Student: The target is a putative acetyltransferase from Oenococcus.

Target sequence: MLQIRFLNENDFDQYRQVRLAALLSDPNAFGSTYGEESHYPAQHFEDRLQNNNGRFIVGAFMGSDLICIAALRRLSNQKEQHKAELVSVYCLPEYRHQGIARKTIQFCIDRARQAEGLRQILLAVSAHNQQAISLYRSLGFTKYGTEPDSLFDGKRYFDEDLMILMLKKD

Starting binder: MTISIDSSDEELVDAAREVLERDGFDAADLKFVVEQHDAAVVGSDDIAAAFTFRFRDKGRLRILILNLRKDGSVTQPTPLKPN

Tutor: All structures and binding outcomes here are computed predictions, not measurements.

Student: In the binder, loop residue V42 touches target Y34 and G35, while P77, on strand 4, meets target R16, L20 and S38. Does V42L/P77I push affinity up or down?

Tutor: Up, by prediction, so this becomes the working design. L42 keeps only the backbone hydrogen bond to target G35. I77 loses its bond to target R16 but adds Y34, so a larger hydrophobic side chain may suit that patch, though either mutation could be responsible.

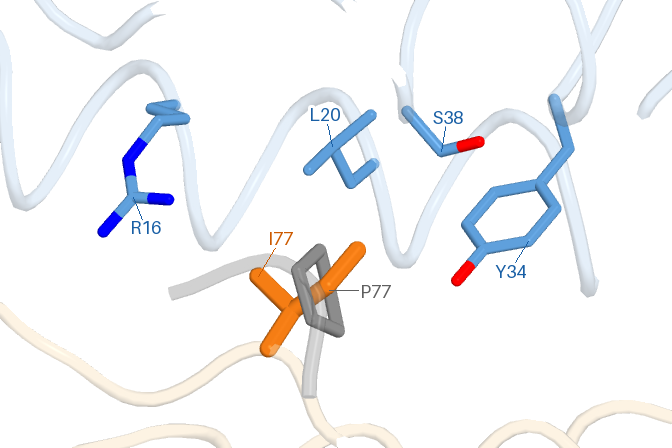
P77I beside target R16, L20, Y34 and S38, with the old side chain gray, the new one orange and target residues blue. Throughout, dashed lines are the polar contacts of just the one model drawn; some don't hold up in repeat predictions, and the text doesn't count them.

Student: R56 forms a salt bridge with target D65, and L80 rests on target F12 and D13. Is R56A/L80F predicted to bind better?

Tutor: No, worse. F80 also reaches target R16 and A42, but A56 has no lasting contact. Losing the charge pair may outweigh the added packing.

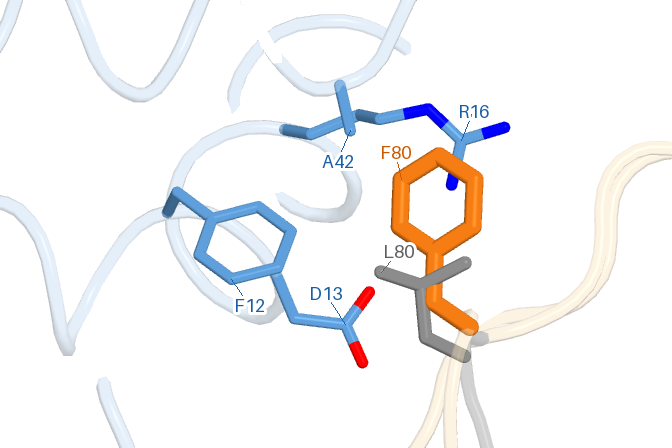
L80F with target F12, D13, R16 and A42.

Student: A40 touches target G154, and I65, on strand 3, lies against target L20, L24 and Y34. With A40S/I65M, where would binding move?

Tutor: Downward, most likely. S40 hydrogen-bonds to the backbone of target D153, while M65 trades target L24 and Y34 for A21. Flexible methionine may fit this hydrophobic patch less well.

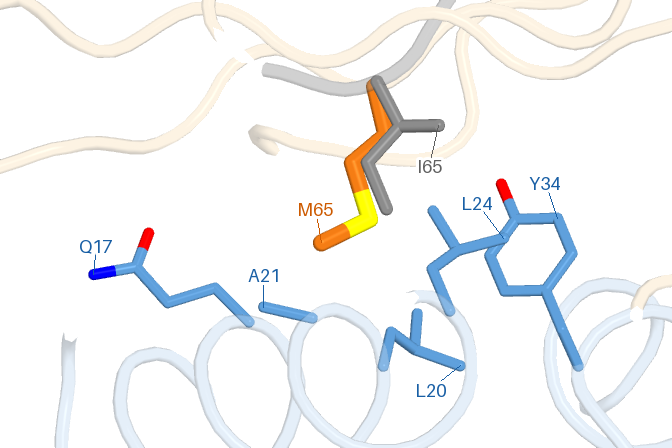
I65M with target Q17, L20, A21, L24 and Y34.

Student: R56 and L61 both engage target D65. Is R56V/L61N expected to increase affinity?

Tutor: No, a large decrease is expected. V56 holds no stable contact, N61 turns to target Y95, and the binder shifts. Giving up both holds on target D65 may unseat it.

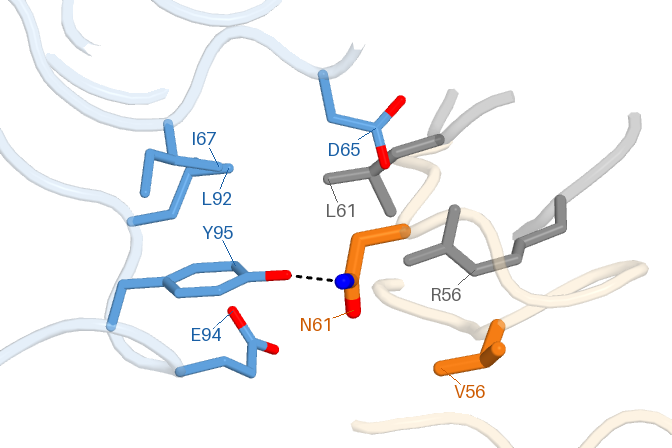
R56V/L61N with target D65, I67, L92, E94 and Y95.

Student: G43 only grazes target T33, G35 and E36; A50, on strand 2, sits against target L24 and Y34. Which way does G43Q/A50M push affinity?

Tutor: Far down in the prediction, with no reliable binding arrangement. Both mutations enlarge tiny residues, so crowding is plausible.

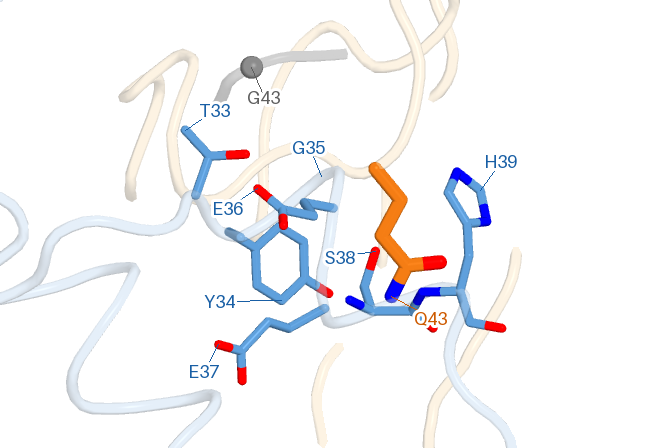
G43Q, overlaid on the earlier design's pose, with target residues T33 through H39.

Student: V34, on strand 1, touches target S25, and V41 touches target P27. Is V34F/V41A predicted to be the better binder?

Tutor: Yes, and both mutations join the working design. F34 covers target L24 as well as S25, while A41 still meets target P27. The ring may help by burying more hydrophobic surface, though its effect isn't isolated.

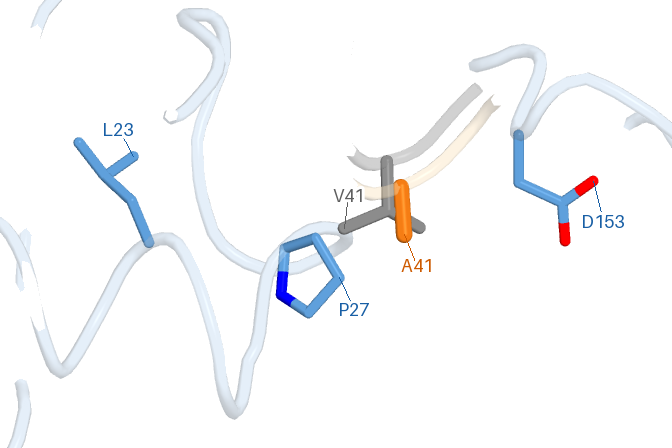
V41A with target L23, P27 and D153.

Student: I63, on strand 3, contacts target Q17, V18 and A21, and G43 hardly touches anything. If we add G43F/I63V, where does binding go?

Tutor: It is predicted to fall. F43 reaches target T33 and F152 through G154, but the shorter V63 retains only target Q17. The lost packing may matter, as may the loop's loss of glycine flexibility.

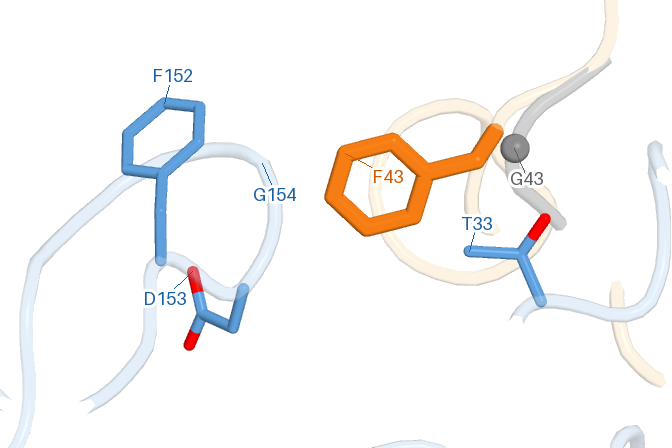
G43F with target T33, F152, D153 and G154.

Student: I77 lies against target L20, Y34 and S38, and G43 skims the target near T33. Is G43Y/I77F expected to raise affinity?

Tutor: No, a decrease is expected. Y43 touches target T33 and bonds to the backbone of F152, while F77 keeps only target L20. The ring may fit poorly at 77, and every replacement of G43 has accompanied a decline.

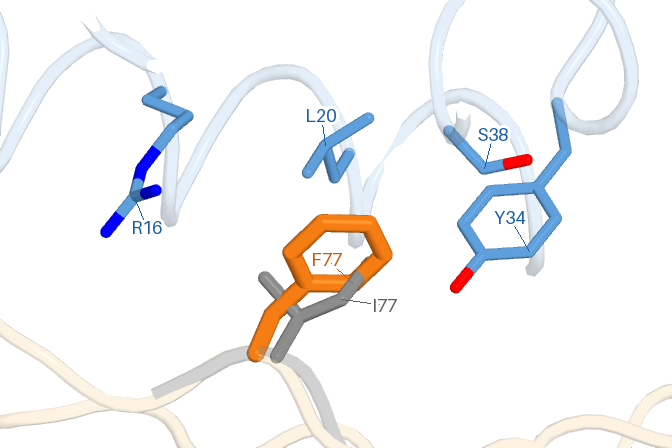
I77F with target R16, L20, Y34 and S38.

Student: A50 and I77 share target Y34, with A50 also on target L24. Does A50L/I77A send affinity up or down?

Tutor: Sharply down, by prediction, and no dependable complex emerges. As with methionine, position 50 may lack room, although shrinking I77 could also remove support.

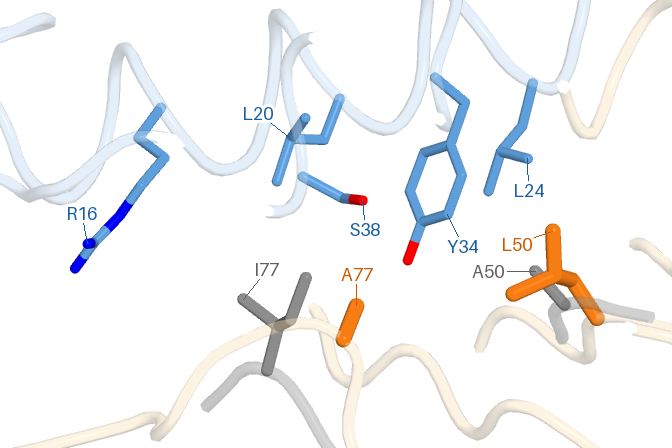
A50L/I77A with target R16, L20, L24, Y34 and S38.

Student: Loop residue I47 touches target Y34, and R62 forms a salt bridge with target D13. Is I47L/R62Y predicted to bind better?

Tutor: Yes, and it becomes the working design. L47 stays on target Y34, while Y62 loses the bridge and only brushes target Q17. Binder I77 leaves target L20 but regains its backbone bond to R16, and binder T78 settles against target R16 and Q17. These contacts don't clearly explain the gain.

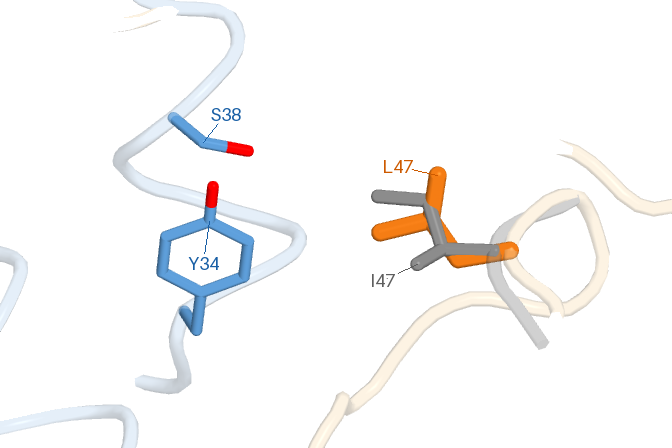
I47L with target Y34 and S38.

Student: Q36 rests on target L24 and hydrogen-bonds to its backbone; I65 contacts target L20, L24 and Y34. Where would Q36Y/I65V take binding?

Tutor: Far downward, most likely. Y36 touches target L24 and S25 without the hydrogen bond, and binder F34 loses both. V65 scarcely reaches target L24 and Y34. Coverage of this hydrophobic patch seems to suffer.

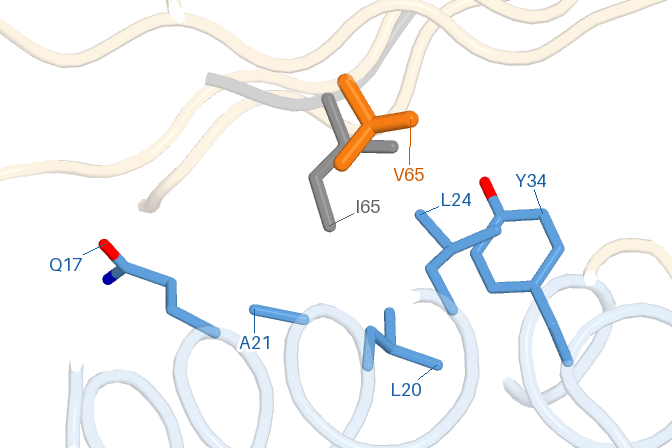
I65V with target Q17, L20, A21, L24 and Y34.

Student: N67, on strand 3, touches and hydrogen-bonds to target Y34, while L80 contacts target F12, D13 and A42. Is N67Y/L80M expected to increase affinity?

Tutor: No, a steep drop is expected, with no trustworthy placement of the binder. Tyrosine may be too bulky to replace asparagine's bond, though M80 could contribute.

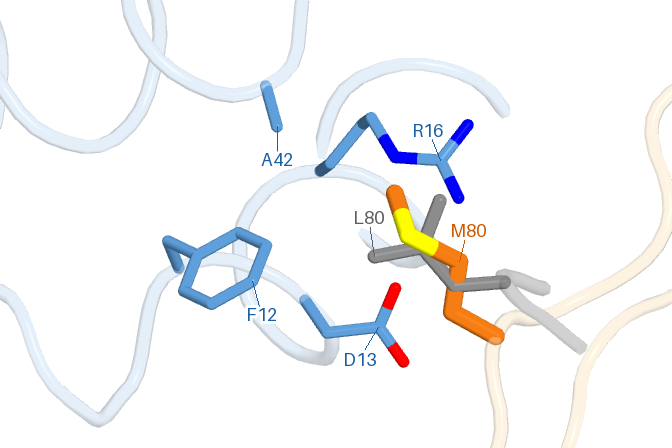
L80M with target F12, D13, R16 and A42.

Student: D38 forms a salt bridge with target K155, and L61 holds target D65 by packing and a backbone bond. Up or down for D38N/L61N?

Tutor: Down, in the prediction. Neutral N38 hardly meets target D153 and K155. N61 hydrogen-bonds to target D65, whose salt bridge passes from binder R56 to R60. The missing charge at 38 or leucine at 61 could explain it.

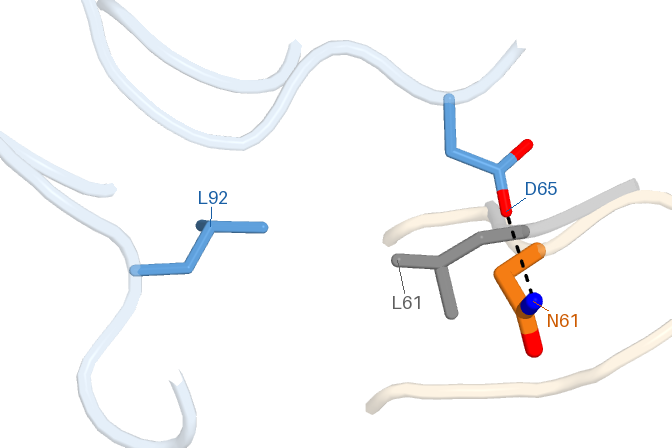
L61N with target D65 and L92.

Student: A40 sits on target G154, and R60 lightly touches target S64 and D65. Is A40Y/R60H predicted to bind better?

Tutor: No, comparably, so the working design stays. Y40 spreads across target F152 through G154, and H60 hydrogen-bonds to target S64. These positions seem tolerant, unless opposing effects cancel.

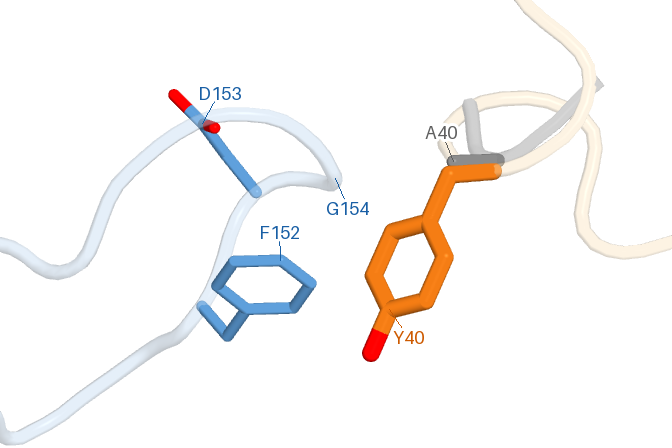
A40Y with target F152, D153 and G154.

Student: L42 makes a backbone bond with target G35, and N67 bonds to target Y34. With L42V/N67F, which way would binding move?

Tutor: Far downward, most likely. V42 adds target L24, P27 and a backbone bond to Y34. F67 touches target Y34 without hydrogen bonding, and binder L47 and A50 lose that residue. Since the starting design had valine at 42, another ring at 67 is the likelier cause.

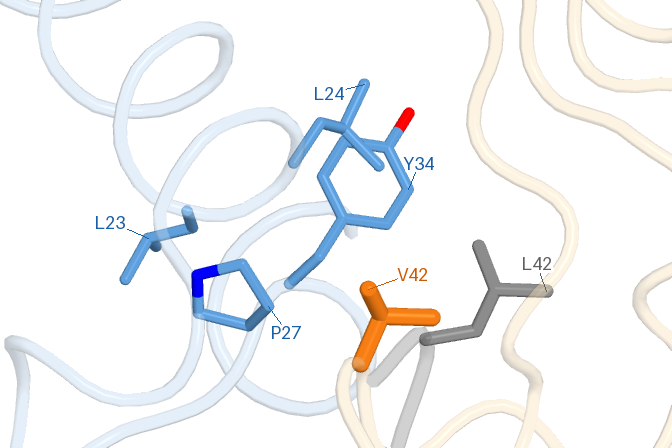
L42V with target L23, L24, P27 and Y34.

Student: Which design is best overall?

Tutor: The one carrying V34F/V41A/V42L/I47L/R62Y/P77I. It is predicted to bind far better than the start, with a confidently modelled interface.

Final binder: MTISIDSSDEELVDAAREVLERDGFDAADLKFVFEQHDAAALGSDDLAAAFTFRFRDKGRLYILILNLRKDGSVTQITPLKPN

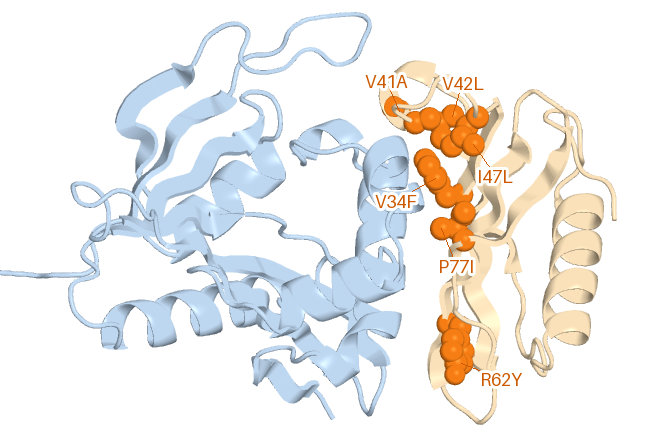
The final complex, with the target pale blue, the binder pale orange and side chains that differ from the start as orange spheres.

Student: What does this target want from a binder?

Tutor: The predictions favor close hydrophobic cover of target L20, L24 and Y34, supplied by binder F34, L47, I65 and a small A50. Binder Q36 and N67 add hydrogen bonds to target L24 and Y34. Nearby, they favor aliphatic I63 against target V18 and A21, I77 against target S38, and L80 against target F12.

At the edges, the favored design pairs binder D38 with target K155, R54 with target E94, and R56 and L61 with target D65. Mutations always came in pairs, so individual preferences remain inferences. Still, the predictions argue against enlarging G43 or A50, putting rings at 67 or 77, shortening I63, replacing I65, or removing the charges at 38 and 56.